# A helical minibinder against a cyanovirin-N domain

A tryptophan flanked by an arginine and a glycine stands out on one helix of the target, a cyanovirin-N domain-containing protein from leotiomyceta. A second helix and nearby loops complete the site. All structures here are computer models, and every effect on binding is predicted from them rather than measured.

Target sequence: MHFSTPISLSILLPLLATTASAASCTIDGSAAAYHWEVRASGVYGISGWCGGLWDNLNRWGGLCNPSYPYCNGQDGEMVWRFTTSVGCMRGHVESVWWEATKNEFGAITCVDAPEKKNKREEFKA

Starting binder, 92 residues: MDILDMSLEELKKLLEEKGAKTPEDVIKFFTEYVAENVNNEEDLEYFKEFSEKTLEYLKEQDSSFDSDLGMLFLMFRGYMYSKQKEKIKASN

Computed backbone of the complex, before any changes:
């Protein structure tokens, strides 16, 4: 199949590139623990958003009890970072984000960190 | 109305009409929705595993059906909106 009409995409590309919130989620981990990092742009009042994220994560307390908690940022760039046992699945973190942010920054989809790709099949997040 | 847009009260009424009485019934209902709306076998398999783990956790909490329904709805919505973001990203 050939895509011979790049001109029709020129008007859409700037809008599509800017319409999605720049929220992302990566997982780096082992058989013992998962390290989560969520980043989002355009976040104002970061301390308030962080509070809501922790409150919602704690609803999954026995499953997603965080260690090494971090949630901070500057200039609208928020980083939410923590470590859990392997019982915390990416679906739980994605659900926490959705509920805590009320769709202000879009959903996240958590993916394995690139340097661990060959081993992610053995560890389900 | 799409169930993703429902309030918890609207969802509860629908599930009562469908005869859903247990958290297992609710998960079955959501799994059918996922199967019809997420056209990817790996994603469906993940949702089944995700919901089974979530059910195990909820049983340990000894919580009411209404509380469990609320948590299962959070699980379901988070999953579905994450998948919708993937579809938008793939289409760009």
């Amino acid at each position: 199949m050939h895509f011979s009409t790049p001109i029709s995409l020129s008007i859409l590309l700037p809008l599509l590139a800017t319409t999605a919130s720049a929220a992302s989620c990566t997982i780096d981990g082992s058989a013992a623990a998962y390290h989560w990092e969520v980043r989002a742009s355009g976040v104002y009042g970061i301390s308030g958003w962080c509070g809501g994220l922790w409150d919602n994560l704690n609803r999954w307390g026995g499953l997603c009890n965080p260690s090494y908690p971090y949630c901070n940022g500057q200039d609208g760039e928020m980083v939410w970072r923590f470590t859990t046992s392997v019982g915390c699945m990416r679906g739980h973190v994605e659900s926490v984000w959705w509920e805590a942010t009320k769709n202000e920054f879009g959903a996240i989809t958590c993916v394995d960190a690139p340097e661990k790709k060959n081993k992610r099949e053995e560890f389900k997040a | 109305m799409d169930i993703l847009d429902m309030s918890l009260e609207e969802l509860k009424k629908l599930l009562e009409e469908k005869g859903a009485k247990t958290p297992e019934d609710v998960i079955k209902f959501f799994t059918e929705y996922v199967a019809e709306n997420v056209n990817n076998e790996e994603d469906l398999e993940y949702f089944k595993e995700f919901s089974e783990k979530t059910l195990e956790y909820l049983k340990e909490q000894d919580s009411s059906f209404d509380s469990d329904l609320g948590m299962l709805f959070l699980m379901f919505r988070g999953y579905m909106y994450s998948k919708q973001k993937e579809k938008i990203k793939a289409s760009n």

The binder meets the site with its third and fourth helices. Every edit is to the binder, and each mutant is built from and compared with the current lead, initially the starting design.

## 1. Leucine 74 to methionine

Changing leucine 74 to methionine gives a predicted gain. On the fourth helix, Leu74 rests against target Glu99 and hydrogen-bonds through its backbone to target Ser95. Met74 keeps both contacts and adds packing against the target's Trp60, Ser95 and Val96. Its longer, unbranched chain probably fits the space between the target's helices better. This mutant becomes the current lead.

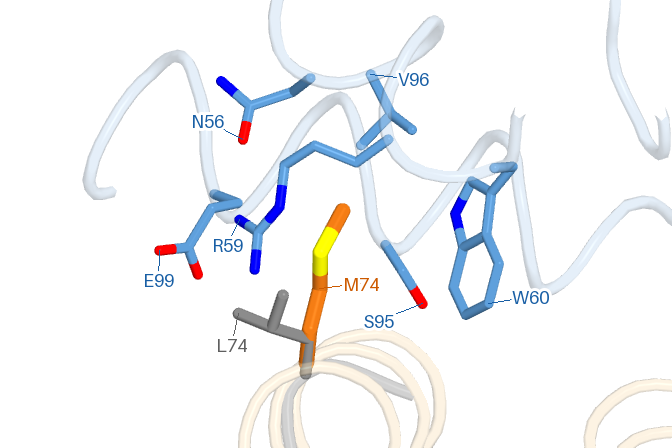
Leucine 74 to methionine near target Trp60, Ser95, Val96 and Glu99, with the old side chain gray, the new one orange and target residues blue. Each close-up shows one of several predicted models, with close polar atoms joined by dashes; the discussion ignores those that don't recur across predictions.

## 2. Methionine 74 to tryptophan

With methionine 74 changed to tryptophan, predicted affinity falls sharply. The indole keeps methionine's contacts and also reaches target Asn56 and Arg59, but binder Arg77 loses its salt bridge to target Glu99. A bulky, rigid ring may disturb the fit around it even while touching more of the target. Met74 stays.

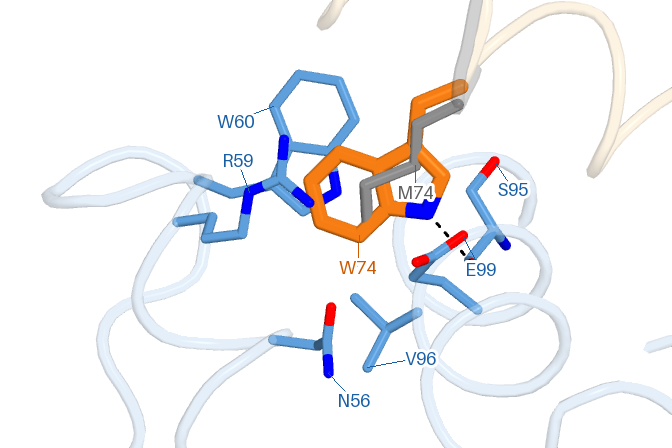
Methionine 74 to tryptophan among target Asn56, Arg59, Trp60 and Glu99.

## 3. Lysine 85 to glutamine

Replacing lysine 85 with glutamine leaves predicted binding about the same. Late in the fourth helix, Lys85 hydrogen-bonds to the backbones of target Ala23 and Ala107. Gln85 only lies against Ala107, suggesting that those bonds and the charge add little. The edit is not kept.

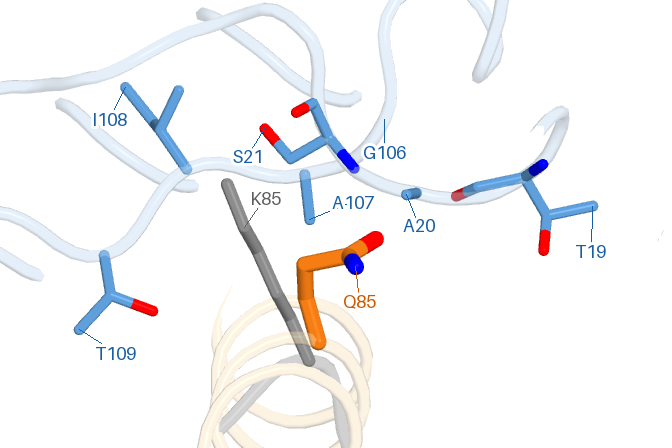
Lysine 85 to glutamine beside target Gly106, Ala107 and Ile108.

## 4. Tyrosine 79 to aspartate

Tyrosine 79 to aspartate brings a large predicted loss. Tyr79 only grazes target Ser95, yet the mutant cannot be placed reliably on the target. So slight a contact does not explain the result. Aspartate may destabilize the fourth helix or remove nonpolar support within the binder.

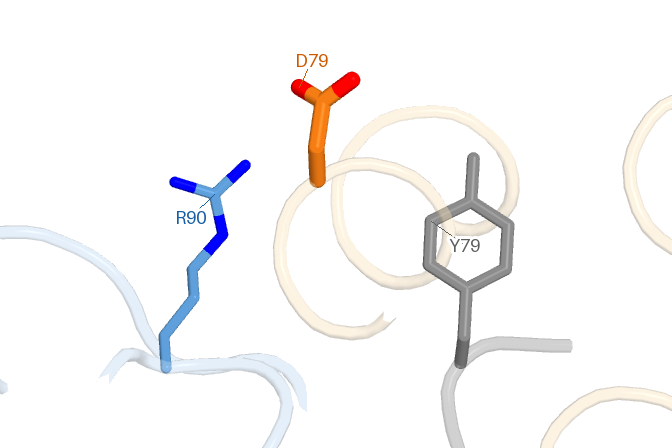
Tyrosine 79 to aspartate near target Arg90, with the mutant laid onto the earlier design's pose.

## 5. Positions 50, 57, 71 and 86

This mutant combines phenylalanine 50 to isoleucine, tyrosine 57 to leucine, methionine 71 to tyrosine and glutamate 86 to alanine, and it ranks far lower. In the current lead, Phe50 covers target Met89, Gly91 and His92, Tyr57 and Met71 both meet target Trp60, and Glu86 touches target Thr109. The mutant's pose is uncertain, and no single edit can be blamed.

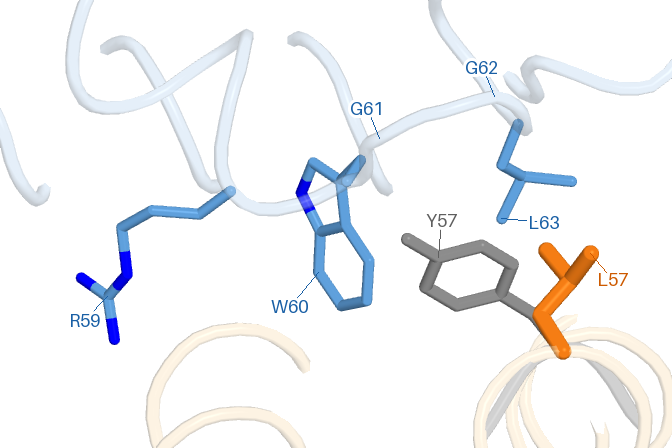
Tyrosine 57 to leucine near target Trp60, Gly61 and Leu63, overlaid on the earlier pose.

## 6. Positions 53, 75, 77 and 81

Lysine 53 to histidine, methionine 75 to histidine, arginine 77 to lysine and tyrosine 81 to leucine together come out far behind in the prediction. No dependable arrangement emerges. The original residues supply Lys53's packing with target Leu63, Gly87 and Met89, Met75's backbone bond to target Ser95, the salt bridge to target Glu99 and Tyr81's contact with target Trp98. Any of these could be the sensitive point.

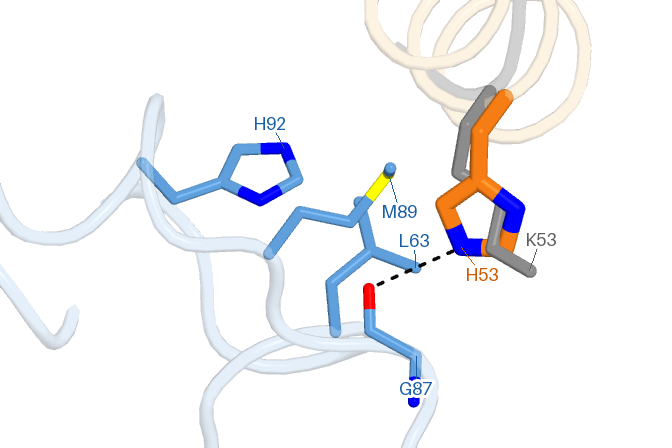
Lysine 53 to histidine beside target Leu63, Gly87, Met89 and His92.

## 7. Positions 53, 75, 81 and 85

With lysine 53 to glutamate, methionine 75 to glutamine, tyrosine 81 to aspartate and lysine 85 to methionine, predicted binding is much weaker. The model finds no convincing placement. Acidic groups now replace residues that lay against target Met89 and Trp98, a plausible mismatch with nonpolar surfaces, though neither edit is isolated.

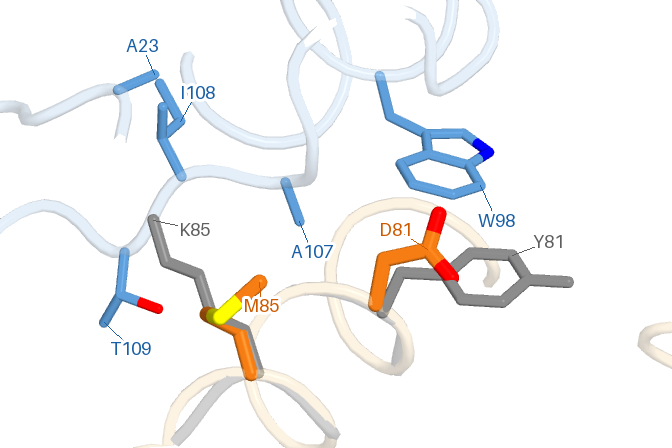
Lysine 85 to methionine and tyrosine 81 to aspartate near target Ala107 and Trp98, overlaid on the earlier pose.

## 8. Positions 50, 71, 75 and 81

Phenylalanine 50 to serine, methionine 71 to alanine, methionine 75 to arginine and tyrosine 81 to phenylalanine produce a steep predicted loss. The complex is left unresolved. Serine and alanine offer much less nonpolar surface to target Met89 and Trp60, and arginine adds a charge near the middle of the interface. These possible costs cannot be separated.

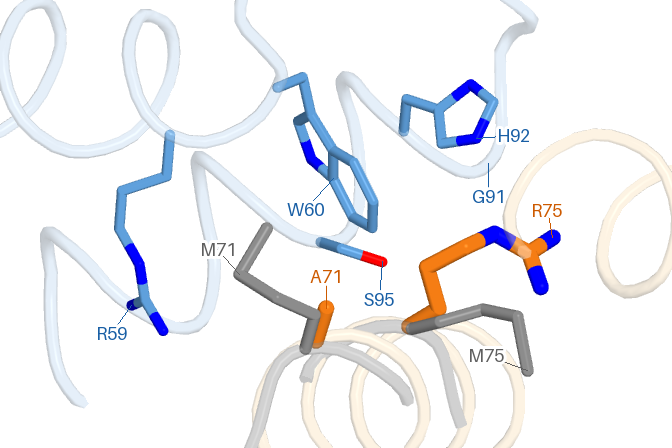
Methionine 71 to alanine and methionine 75 to arginine near target Arg59, Trp60 and Ser95, overlaid on the earlier pose.

## 9. Positions 57, 74, 81 and 85

The mutant with tyrosine 57 to valine, methionine 74 to tyrosine, tyrosine 81 to valine and lysine 85 to isoleucine ranks much lower. Its position on the target is unclear. Tyr74 may crowd the space beside target Trp60, as tryptophan seems to, while the beta-branched valines and isoleucine may strain the helices.

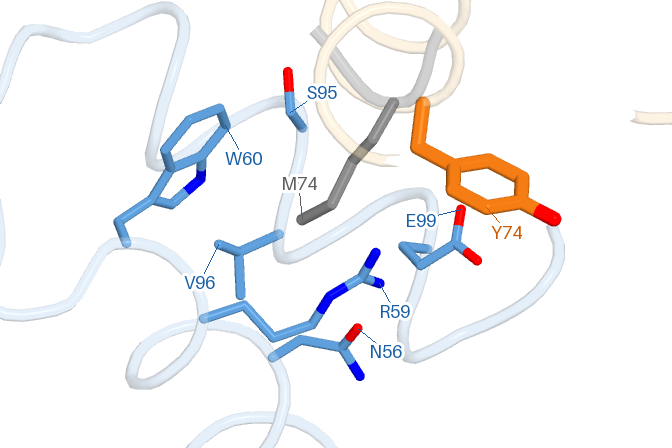
Methionine 74 to tyrosine among target Trp60, Ser95, Val96 and Glu99, overlaid on the earlier pose.

## 10. Glycine 78 to proline

When glycine 78 becomes proline, predicted affinity falls. Gly78 just brushes the target's Glu94, Ser95 and Trp98. Pro78 presses against Ser95 and Trp98, but binder Met75, Arg77 and Ser82 lose their polar links to target Ser95, Glu99 and Glu94, respectively. Proline lacks the amide hydrogen a helix needs, so it probably distorts this stretch.

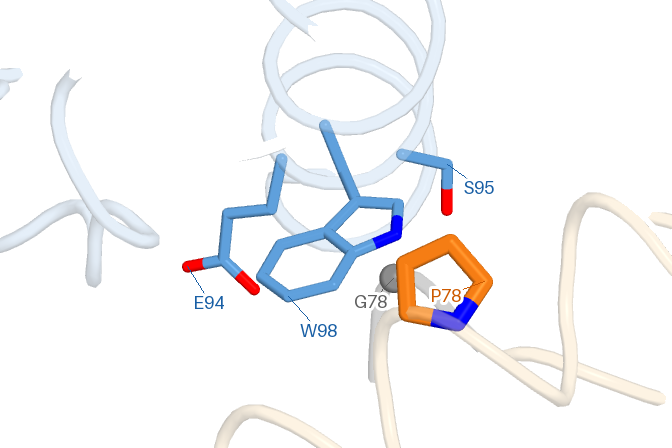
Glycine 78 to proline facing target Glu94, Ser95 and Trp98.

## 11. Positions 46, 49, 53 and 71

Predicted binding is far weaker after tyrosine 46 to phenylalanine, glutamate 49 to tryptophan, lysine 53 to arginine and methionine 71 to alanine. The first three positions surround target Met89 in the current lead, and Tyr46 hydrogen-bonds to the backbone of target Gly91. Losing its hydroxyl, adding bulk nearby or trimming the contact with target Trp60 could each matter, but the pose is too uncertain to tell.

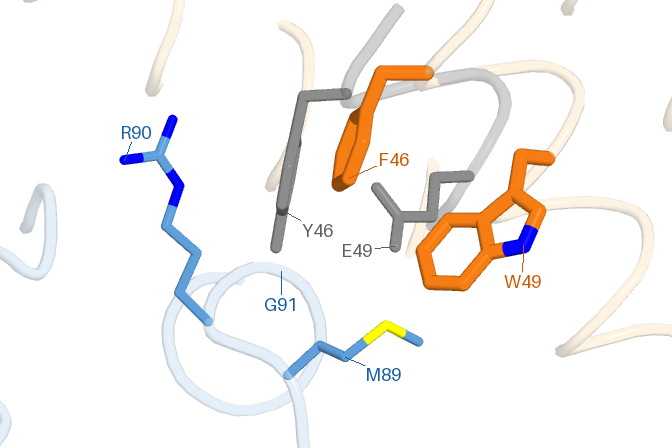
Tyrosine 46 to phenylalanine and glutamate 49 to tryptophan beside target Met89, Arg90 and Gly91.

## 12. Positions 57, 78, 85 and 86

Combining tyrosine 57 to phenylalanine, glycine 78 to leucine, lysine 85 to tyrosine and glutamate 86 to lysine gives a large predicted loss. No reliable complex results. Phe57 lacks the hydroxyl that can bond to the backbone around target Trp60, and Leu78 may need more room than the target helix allows. The individual effects remain unknown.

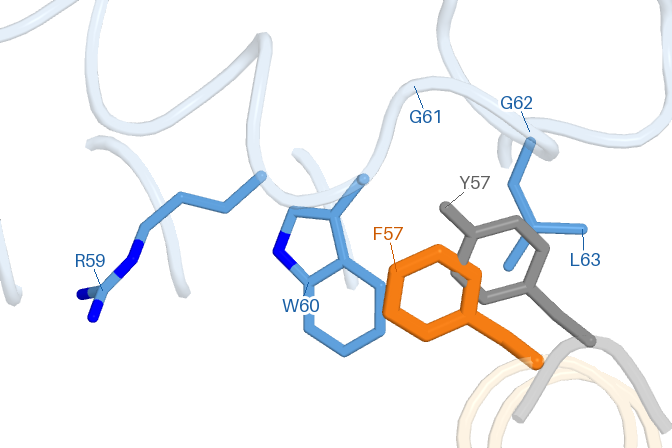
Tyrosine 57 to phenylalanine near target Trp60, Gly61, Gly62 and Leu63.

## 13. Positions 71, 74, 82 and 86

Methionine 71 to aspartate, methionine 74 to asparagine, serine 82 to tyrosine and glutamate 86 to threonine leave the mutant far behind in the prediction. It has no well-defined placement. Short polar groups replace the methionines against target Trp60, and a large ring replaces the serine that hydrogen-bonds to target Glu94, Ile108 and Thr109. Either change could plausibly upset the fit.

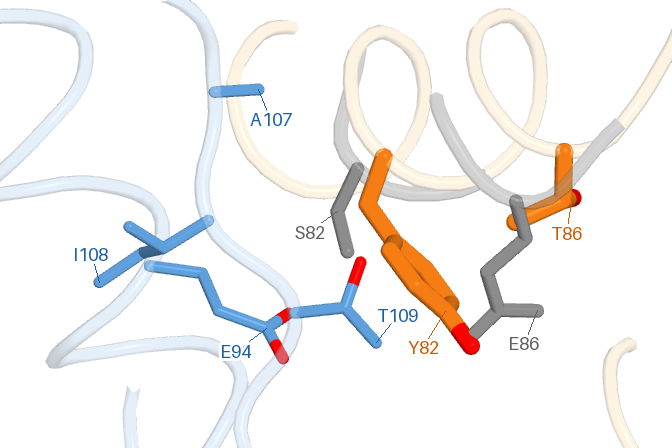
Serine 82 to tyrosine and glutamate 86 to threonine near target Glu94, Ile108 and Thr109, overlaid on the earlier pose.

## 14. Methionine 74 to arginine

The mutant carrying methionine 74 to arginine ranks lower. Arg74 forms a salt bridge with target Glu99 but sits close to the like charge of target Arg59. Packing against target Trp60, Ser95 and Val96 disappears, as does binder Met75's backbone bond to Ser95. The new ion pair apparently cannot repay these costs.

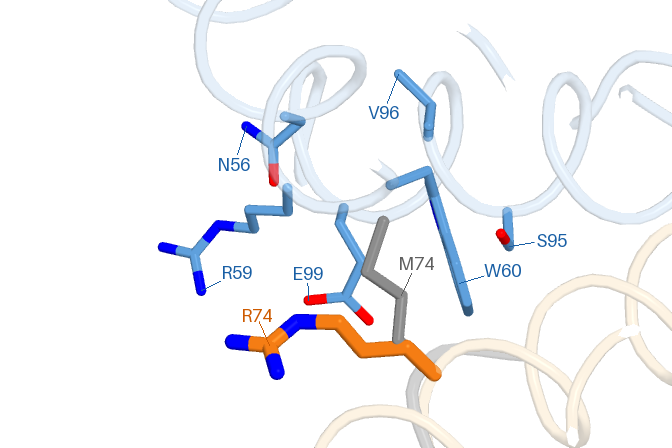
Methionine 74 to arginine among target Arg59, Trp60 and Glu99.

## 15. Positions 50, 71, 79 and 85

With phenylalanine 50 to leucine, methionine 71 to leucine, tyrosine 79 to phenylalanine and lysine 85 to glutamine, predicted affinity rises. Leu50 retains target Met89, Gly91 and His92, and Leu71 retains target Arg59 and Trp60. Phe79 makes no lasting contact, while Gln85 lies against target Gly106 and Ala107 and bonds to the latter's backbone.

Elsewhere, binder Met74 and Met75 give up their backbone bonds to target Ser95 and gain packing with target Arg59 and Trp60, respectively. Binder Tyr57 picks up a bond to the backbone of target Gly62. The binder may be settling more snugly around Trp60, but the credit belongs to the set, and Gln85 alone made little difference earlier. All four edits enter the current lead.

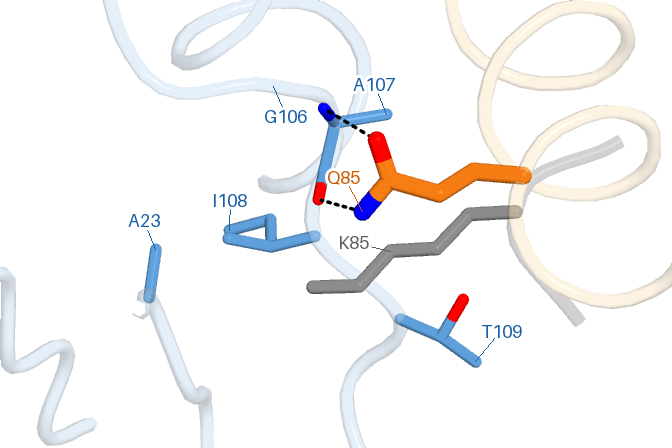
Lysine 85 to glutamine beside target Ala23, Gly106 and Ala107.

## 16. Tyrosine 57 to serine

Tyrosine 57 to serine ranks about level with the current lead. Ser57 still touches target Leu63 but loses the packing against target Trp60 and the bonds to the Trp60 and Gly62 backbones. Those third-helix contacts look substantial yet seem dispensable here. Tyr57 is retained.

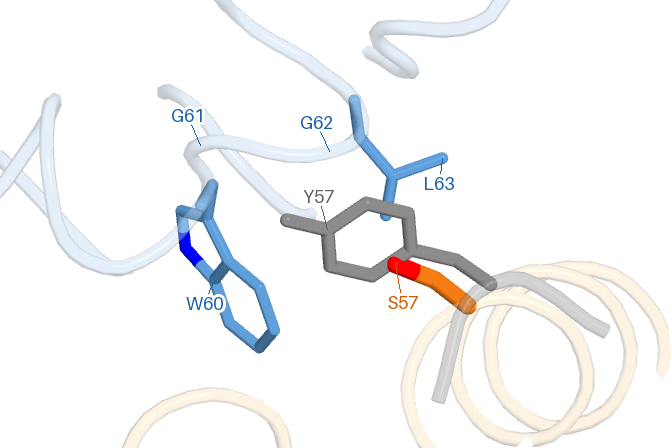
Tyrosine 57 to serine near target Trp60, Gly62 and Leu63.

## 17. Asparagine 40 to aspartate

Changing asparagine 40 to aspartate has no clear effect on predicted affinity. Neither residue makes persistent contact with the target from this binder loop, so the added charge probably goes unfelt. The edit is set aside.

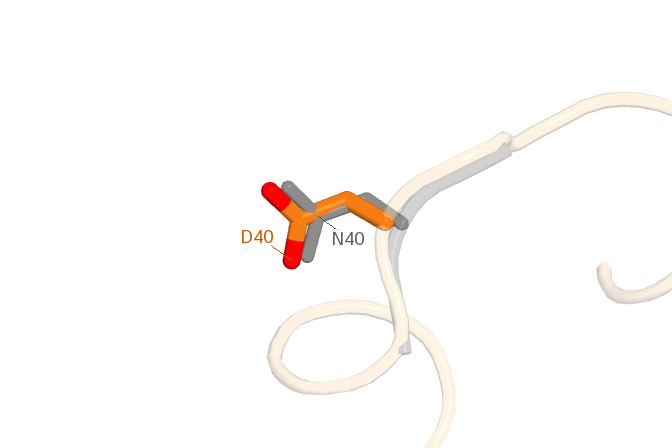
Asparagine 40 to aspartate, with the old binder laid onto the new pose and no target residue close enough to draw.

## 18. Glutamate 49 to leucine

After glutamate 49 to leucine, predicted binding is essentially unchanged. Both side chains lean on target Met89 from the third helix, suggesting that this contact needs neither a charge nor extra hydrophobicity. Glu49 stays.

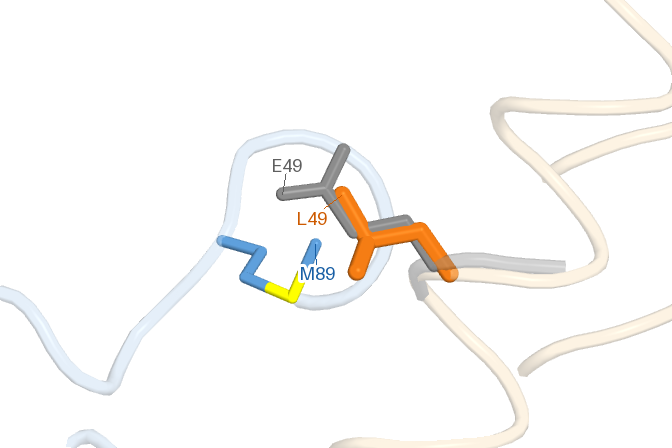
Glutamate 49 to leucine beside target Met89.

## What the predictions favor

The best design is mutant 15, which carries Leu50, Leu71, Met74, Phe79 and Gln85. It ranks far higher than the start in predicted binding, with a confidently modelled interface.

Final binder: MDILDMSLEELKKLLEEKGAKTPEDVIKFFTEYVAENVNNEEDLEYFKELSEKTLEYLKEQDSSFDSDLGLLFMMFRGFMYSKQQEKIKASN

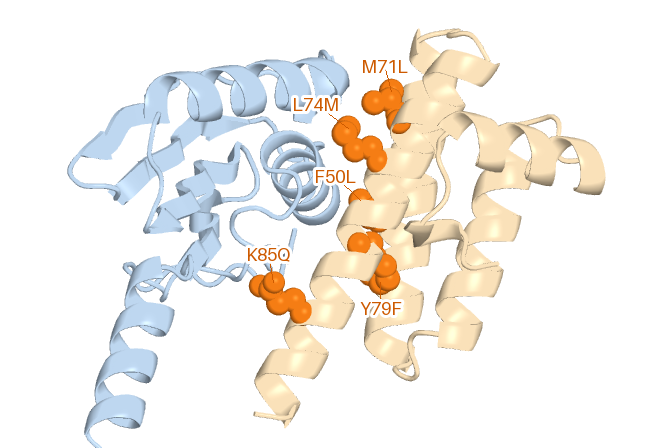
The final complex, with the target pale blue, the binder pale orange and side chains that differ from the start as orange spheres.

The predictions favor nonpolar side chains of moderate size around target Trp60, supplied by binder Leu71, Met74 and Met75. The clearest evidence is at position 74, where flexible methionine outranks leucine, tryptophan and arginine. Binder Tyr46, Leu50 and the long chain of Lys53 cover the patch around target Met89, and binder Tyr81 meets target Trp98. Polar links come from binder Thr54 to target His92, Arg77 to target Glu99, and Ser82, Gln85 and Glu86 to the target loop from Ala107 to Thr109. Most of these roles rest on modelled contacts rather than isolated edits.

Binder positions 40, 49, 57 and 85 each tolerate the single edit tried there. The predictions argue against a bulky ring or positive charge at 74, proline at 78 and aspartate at 79, where both leads have an aromatic ring. They also caution against changing several contact residues at once: the only such combination that gains keeps its nonpolar positions nonpolar and adds no bulk.